Greasy and charged side chains lie close together on this site, a mostly helical surface of an EthD domain-containing protein from Hyphomicrobiales. An antibody must cover nonpolar groups here while leaving the neighbouring glutamates and lysines access to water or a polar partner. All structures and outcomes below come from computer prediction, and none from experiment.

The target sequence is: MIKHISFIKRHANVSREEFRKYWEEVHAPLVREALPTLKKYVGNFTIEEDKENNWGLETRGNVLDCDLVVELHFDSIADMHKSMQGPGWLNDKRRASSSTVIDYKVMQMVITEVVDIPLK

The starting antibody Fv is: VH: EVQLVQSGAEVKKPGESLKISCKGSGYTFILFHIGWVRQMPGKGLEWMGVINPIILDTRYSPSFQGQVTISADKSISTAYLQWSSLKASDTAMYYCARPDPYGIPWENDSDREVWGKGTTVTVSS VL: QSVLTQPPSASGTPGQRVTISCSGSSSNIGANDVYWYQQLPGTAPKLFIYRDDERPSGVPDRFSGSKSGTSASLAISGLRSEDEADYYCAADDSSGDEFVFGTGTKVTVL

Here is the predicted structure of the unmutated complex.
Amino acid sequence: MIKHISFIKRHANVSREEFRKYWEEVHAPLVREALPTLKKYVGNFTIEEDKENNWGLETRGNVLDCDLVVELHFDSIADMHKSMQGPGWLNDKRRASSSTVIDYKVMQMVITEVVDIPLK
Amino acid sequence: EVQLVQSGAEVKKPGESLKISCKGSGYTFILFHIGWVRQMPGKGLEWMGVINPIILDTRYSPSFQGQVTISADKSISTAYLQWSSLKASDTAMYYCARPDPYGIPWENDSDREVWGKGTTVTVSS
Amino acid sequence: QSVLTQPPSASGTPGQRVTISCSGSSSNIGANDVYWYQQLPGTAPKLFIYRDDERPSGVPDRFSGSKSGTSASLAISGLRSEDEADYYCAADDSSGDEFVFGTGTKVTVL
């Protein structure tokens, strides 16, 4: 199991409420259709009210300035490439919905391998 | 109950300004584009341009670039088409439409694309 | 400026099949979805076909769309008097970053 994780900042002219509604109702459905090998799709909206809670800045780093952390789960890197090199993902409509609300200048991504640590 | 309600018919003289409106109701306005279409008397449909209300981004047909202004007010769910100086050749029916630019499955597929009833603009000396 | 070319008219008798052609280019029909609109006299256009061949709910299945290369077609099977209208194809055009309508076809039911 691997995850493609994106750290997303909205465009300055889009409020957080507008961004969330657009992402959930317009953008996320397009992404879901565009990735046939996708196994799980999670959006993590950041919590603004907890910004004073800097858990030992020197040991935890700075608070990331983003609005949303998106997780795309795939069984393998090969499955991820199959979807992301496919016609659905390269579609201009899906890409236009992304560029409408997402500031690509500051968006960052990683690809990770999942390791579950049992809690008992 | 998705509707686009357009402002009433207009009779104008050349050189006058005009702003006509298209109010969306029954849906979340910022989630959809609003396009404008001209139909001259006895002629076909002409795409004029489109606005994305969430960021107020506009796109114009090359034929209409610089000839009209498309705008919107998100707070009242209304899009506008505006002329600074009308010509007799602007006499036409003007439709607004809410396309589905993204092709998303909607609960009521019969409301996928919605058109206003049109605004008749007559410009005569 | 880009335009999609349609025959100016088409006709048939009740029950017949009528086909309307729509000719474009590689930058519009060749690269993008085709839409079809019906316009009854004195009314706004109504979407009949999207994504080349899909119908919104409420559009009869006797209306069908197809696309090949840079051309598209709307077929009306089992023609009825209520189908008498103007029909327009449409598509995005990537070369001009615009949406373009076809020239329109008046369908007459004889």

Numbering runs sequentially along each chain, and antibody residues are marked VH or VL. Each candidate is built from and compared with the baseline, the best design so far.

What happens with VH Y102→D and VL D33→S? The tyrosine, in CDR-H3, hydrogen-bonds to the target's Y22 and lies against V26, L30 and S97. The aspartate, in CDR-L1, forms a salt bridge with target K93. Predicted affinity decreases sharply, and no reliable bound arrangement emerges. Putting a charge beside nonpolar residues could be costly, as could losing the salt bridge, and this pair cannot separate the two.

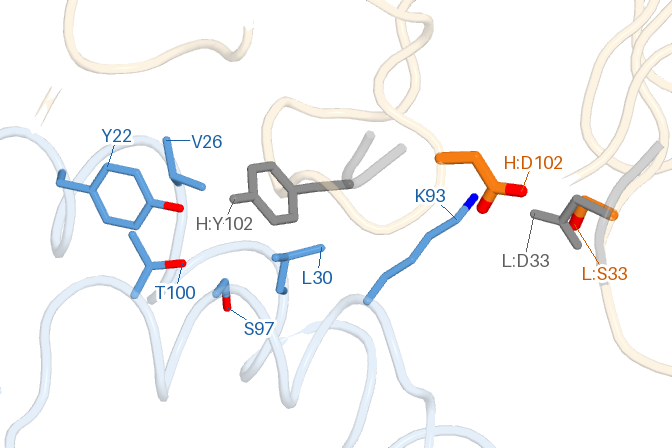
VH Y102→D and VL D33→S near target Y22, V26, L30 and K93, with old side chains gray, new ones orange and target residues blue. Only one of the repeated predictions is pictured each time, with dashes for its possible hydrogen bonds; only those that persist from model to model count as bonds in the text.

How do VH I30→K and VH L31→I fare? In CDR-H1, VH I30 touches the target's E18, while VH L31 rests on K21, Y22, E25 and V26. The pair is predicted to diminish binding greatly, leaving the antibody's placement uncertain. Lysine could in principle pair with target E18, but no such benefit shows. Isoleucine branches closer to the backbone than leucine and may fit the helix face less well.

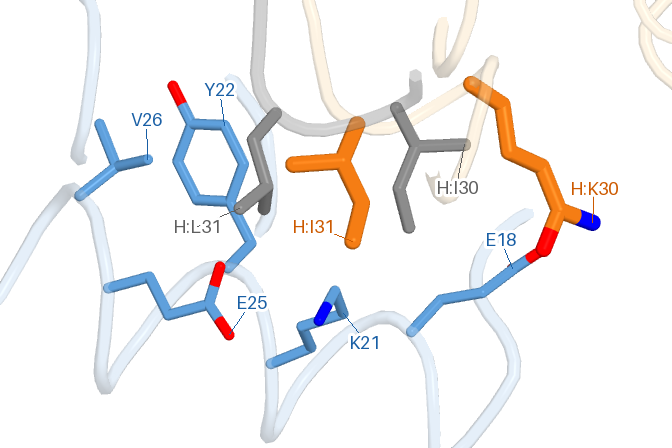
VH I30→K and VH L31→I beside target E18, K21, Y22, E25 and V26.

What follows from VH Y102→N with VL Y35→S? The first tyrosine meets target Y22, V26, L30 and S97, whereas the second only grazes K93. This candidate is predicted to be harmful and has no dependable docking position. Asparagine can form hydrogen bonds, but probably lacks the reach and broad face of the VH ring.

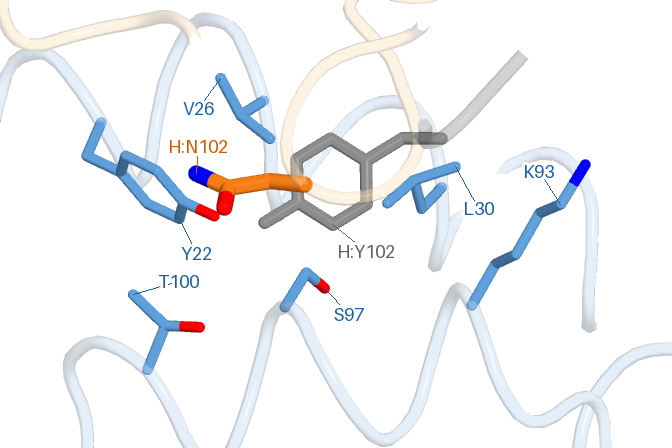
VH Y102→N among target Y22, V26, L30 and S97.

What is the effect of VH I54→V and VH I55→V? These CDR-H2 isoleucines contact the target's V14, E18 and Y22, and its T100, respectively. Predicted affinity decreases, and the complex is not modelled with confidence. Each valine remains hydrophobic but is one carbon smaller, so the loop may no longer fill the space against the target.

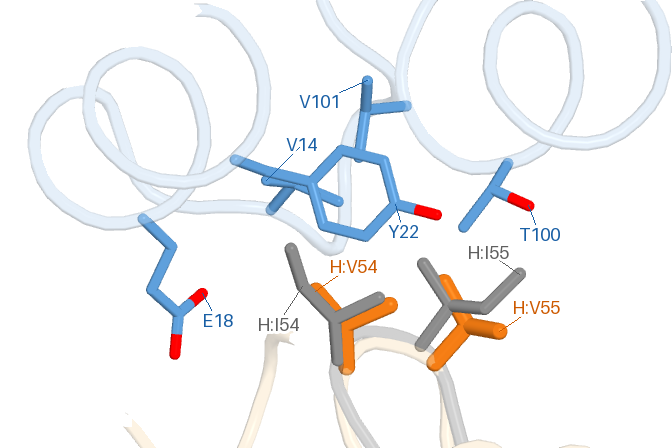
VH I54→V and VH I55→V facing target V14, E18, Y22 and T100.

How does VH I54→F combine with VH Y102→E? The isoleucine sits against target V14, E18 and Y22, and the tyrosine bonds to Y22 while covering V26 and L30. Together they are predicted to be very harmful, with no settled binding geometry. As with aspartate, an acid at VH 102 may suit its greasy neighbours poorly. The phenylalanine's own effect cannot be read from this pair.

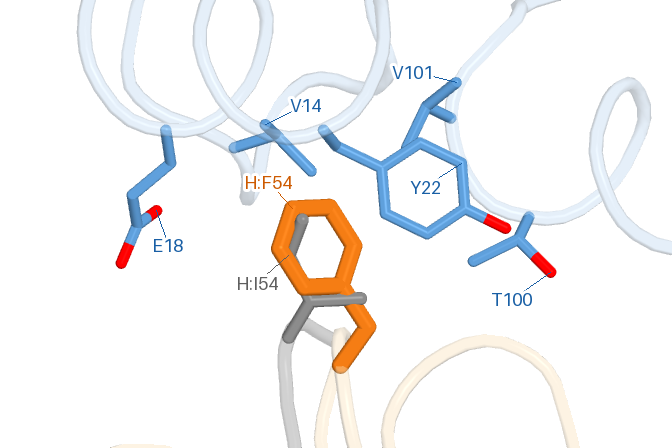
VH I54→F beside target V14, E18, Y22, T100 and V101.

Where do VH L31→D and VL Y35→R lead? The leucine lies across target K21, Y22, E25 and V26, and the tyrosine brushes K93. Predicted affinity falls steeply, and the model cannot place the antibody reliably. Aspartate gives up nonpolar surface and would sit near target E25, while arginine would approach K93, so like-charge repulsion is plausible at both spots.

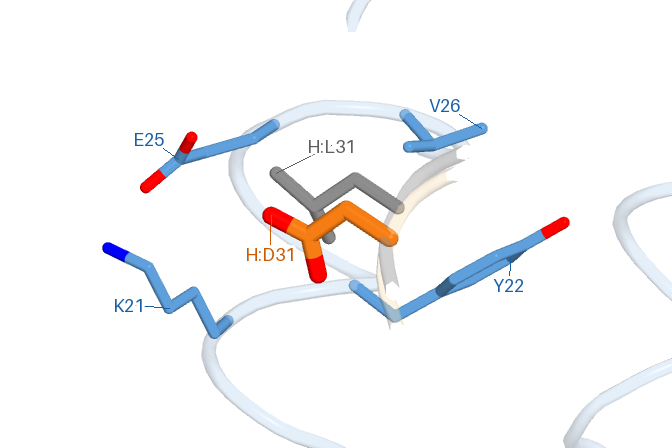
VH L31→D near target K21, Y22, E25 and V26.

What comes of VH I54→L and VH P99→W? The isoleucine touches target V14, E18 and Y22, while the CDR-H3 proline has no lasting contact with the target. The pair is predicted to boost binding, and both substitutions enter the baseline.

The leucine rests on target V14 and Y22, and the tryptophan makes no persistent target contact either. Nearby, VH N52 gains a hydrogen bond to target T100, VH I55 reaches H11, and framework residue VH K74 bonds to the backbone of N13. CDR-H2 may be seated better, although either substitution could be responsible.

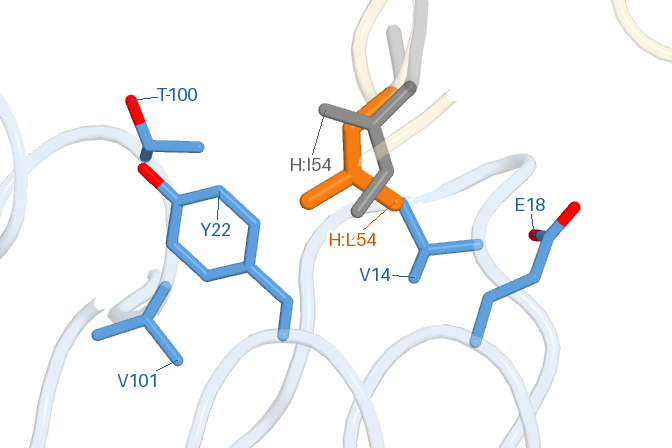
VH I54→L with target V14, E18, Y22, T100 and V101.

How does the new baseline respond to VH L31→F and VH I104→R? The leucine covers target K21, Y22, E25 and V26, and the CDR-H3 isoleucine touches V26 and L30. Predicted affinity increases, so both are carried forward.

Phenylalanine keeps the leucine's partners, arginine retains only target V26, and VH T28 loses touch with K21. These contacts do not explain the gain. A broad ring may cover the helix more fully, but its contribution is not isolated.

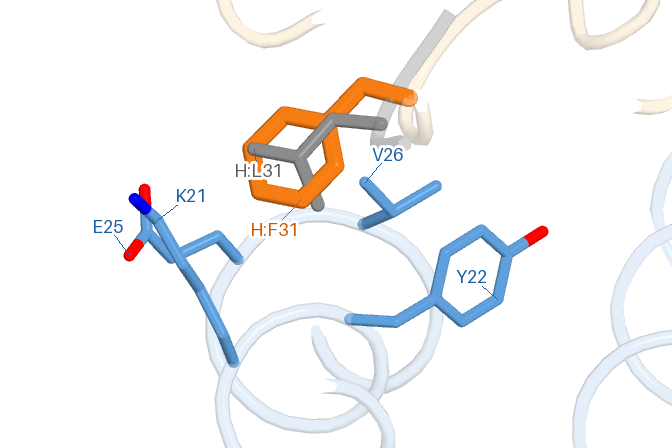
VH L31→F against target K21, Y22, E25 and V26.

What do VH L54→D and VH Y102→V do? In this baseline the leucine meets target V14, E18 and Y22. The tyrosine hydrogen-bonds to Y22 and lies against that residue, V26, L30, A96 and S97. Binding is predicted to diminish greatly, with no trustworthy structure for the complex. Aspartate would bring negative charge toward target E18, and valine, though nonpolar, has neither tyrosine's length nor its hydroxyl.

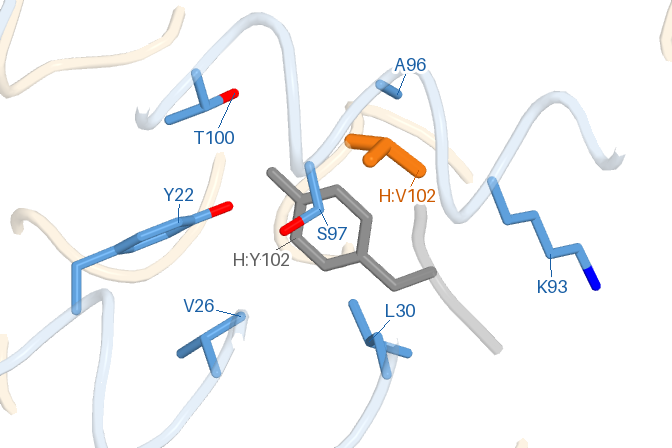
VH Y102→V among target Y22, V26, L30, A96 and S97.

What about VH L54→N with VH Y102→S? These replace the same leucine and tyrosine, both in contact with target Y22. The predicted harm is again large, and the docking is unresolved. Neither new residue is charged, which suggests that losing nonpolar bulk is damaging even without repulsion.

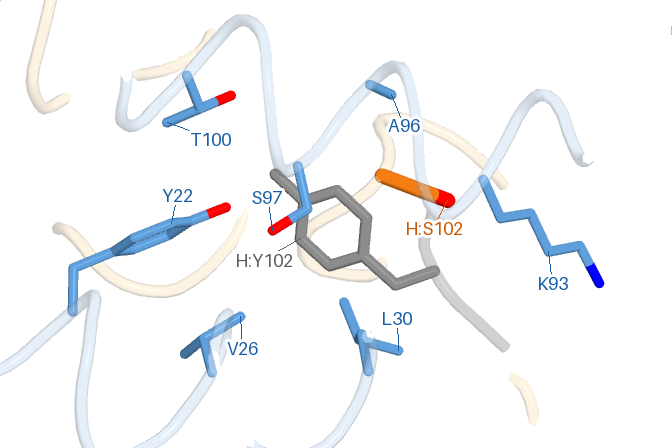
VH Y102→S near target Y22, V26, L30, A96 and S97.

How do VH I55→R and VH Y102→R play out? The isoleucine contacts target H11 and T100, and the tyrosine spans Y22, V26, L30, A96 and S97. Predicted affinity decreases strongly.

The antibody shifts on the target. VH R55 still touches H11 and T100 and adds hydrogen bonds to H11 and the backbone of S99. VH R102 lies against target D92 and K93, away from the tyrosine's partners. The new bonds apparently cannot make up for leaving that patch.

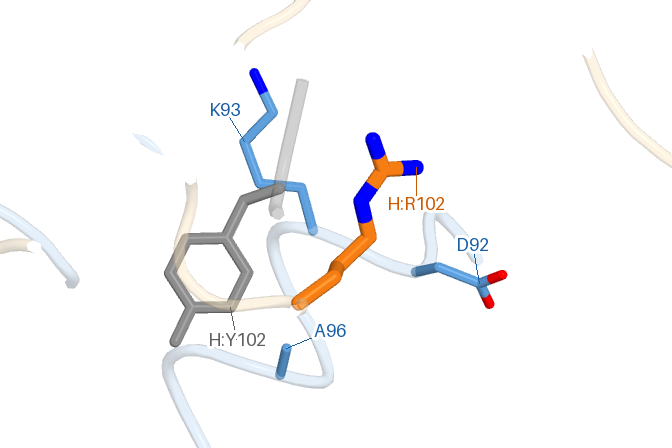
VH Y102→R with target D92, K93 and A96.

What results from VH I55→L and VH G103→A? The isoleucine rests on target H11 and T100, and the CDR-H3 glycine only skims K93. These small changes are predicted to be harmful. Both positions keep their contacts, but VH N52 loses its hydrogen bond to target T100. Altered branching may nudge CDR-H2, or alanine may constrain CDR-H3.

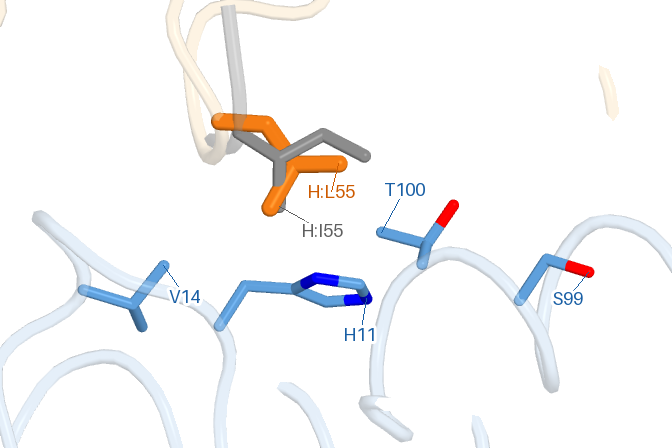
VH I55→L beside target H11, V14, S99 and T100.

How do VH L54→F and VH G103→D compare with the baseline? The leucine touches target V14, E18 and Y22, while the glycine makes only glancing contact with K93. The pair is predicted to boost binding greatly and becomes the new baseline.

Phenylalanine keeps the leucine's partners and also reaches target F19, T100 and V101, apparently filling a largely nonpolar hollow. Aspartate lies against target K93 and forms a salt bridge with it. Both probably help, in unknown shares. The earlier predicted loss with VH F54 therefore probably reflects its partner, VH Y102→E.

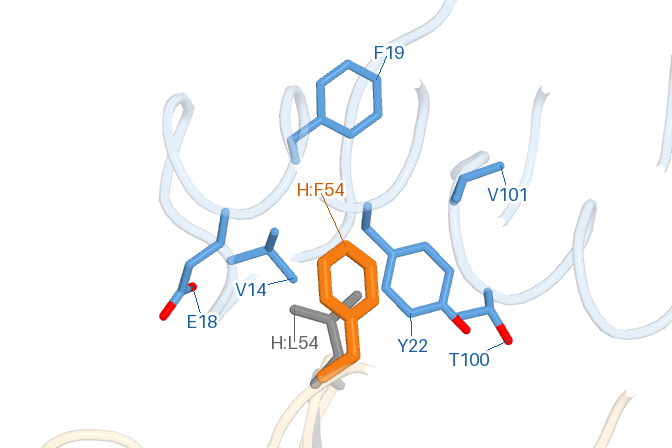
VH L54→F among target V14, E18, F19, Y22, T100 and V101.

What happens with VH F54→R and VH Y102→D? The phenylalanine occupies the hollow just described. The tyrosine keeps its packing partners and now hydrogen-bonds to both Y22 and T100 of the target. Predicted affinity drops heavily, and no convincing complex forms in the model. Both rings give way to charges that would probably be costly to bury.

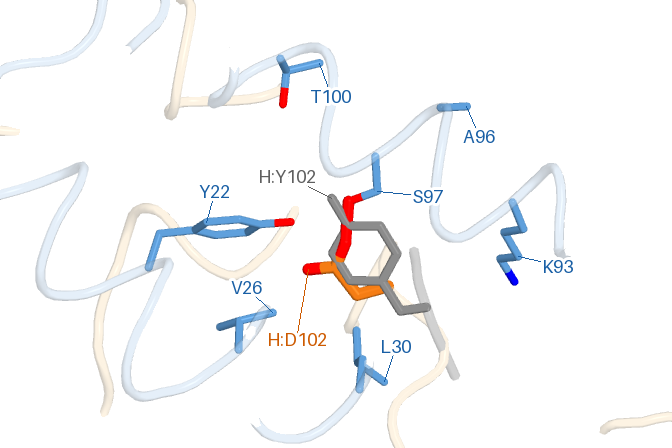
VH Y102→D near target Y22, V26, L30, S97 and T100.

What is the effect of VH N52→Q and VH F54→E? The asparagine now makes only light contact with target T100, and the phenylalanine meets V14, E18, F19, Y22, T100 and V101. This candidate is predicted to be very harmful, and its position on the target is uncertain. Glutamate would face nonpolar residues and the like-charged target E18, which seems the likelier cause, though the longer glutamine may contribute.

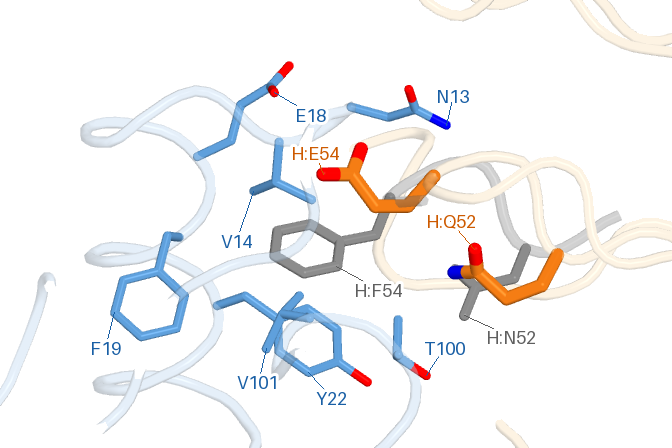
VH N52→Q and VH F54→E beside target V14, E18, F19, Y22 and T100.

How do VH F31→L and VH F54→L fare? The first ring covers target K21, Y22, E25 and V26, the second fills the hollow, and both return to residues held earlier. Predicted affinity decreases sharply.

VH L31 lacks the contact with target K21, which VH T28 regains. VH L54 no longer reaches F19, T100 or V101, and VH L56 loses N13. Since VH D103 and VH R104 remain, at least one ring appears to matter in its own right.

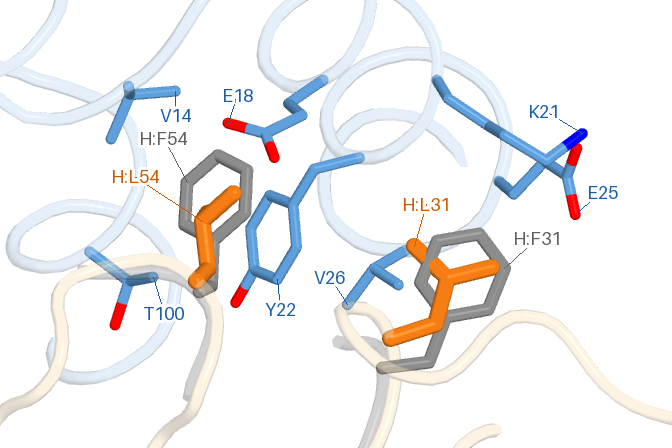
VH F31→L and VH F54→L with target V14, E18, K21, Y22, E25 and V26.

The best design overall carries VH L31→F, I54→F, P99→W, G103→D and I104→R, with VL unchanged. It is predicted to bind far better than the start, through a confidently modelled interface.

Its sequence is: VH: EVQLVQSGAEVKKPGESLKISCKGSGYTFIFFHIGWVRQMPGKGLEWMGVINPFILDTRYSPSFQGQVTISADKSISTAYLQWSSLKASDTAMYYCARWDPYDRPWENDSDREVWGKGTTVTVSS VL: QSVLTQPPSASGTPGQRVTISCSGSSSNIGANDVYWYQQLPGTAPKLFIYRDDERPSGVPDRFSGSKSGTSASLAISGLRSEDEADYYCAADDSSGDEFVFGTGTKVTVL

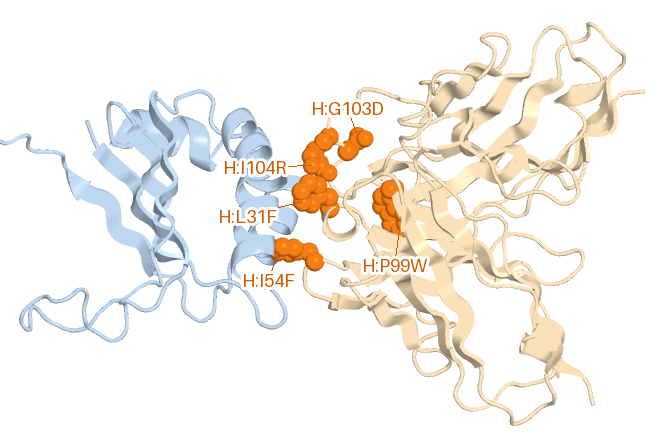
The whole final complex, with the target pale blue, the antibody pale orange and side chains that differ from the start as orange spheres.

For this target, the predictions favor aromatic side chains gathered around its Y22. Phenylalanine at VH 54 fills the hollow by V14, F19 and V101, and phenylalanine at VH 31 covers the helix from K21 to V26. Tyrosine at VH 102 covers V26 and L30 while hydrogen-bonding to Y22 and T100. Every candidate replacing it is predicted to bind worse, although each has a second substitution and none tries another aromatic there.

Around this core, the predictions favor isoleucine at VH 55 against target H11 and T100, and opposite charges at the rim, with VH D103 meeting target K93 and VH K74 meeting E18. VH W99 and R104 accompany predicted gains, but their own value is unclear. The changes to avoid, by these predictions, are charged or small polar residues at VH 54 and 102, an acid at VH 31, and shrinking the nonpolar side chains that cover the site.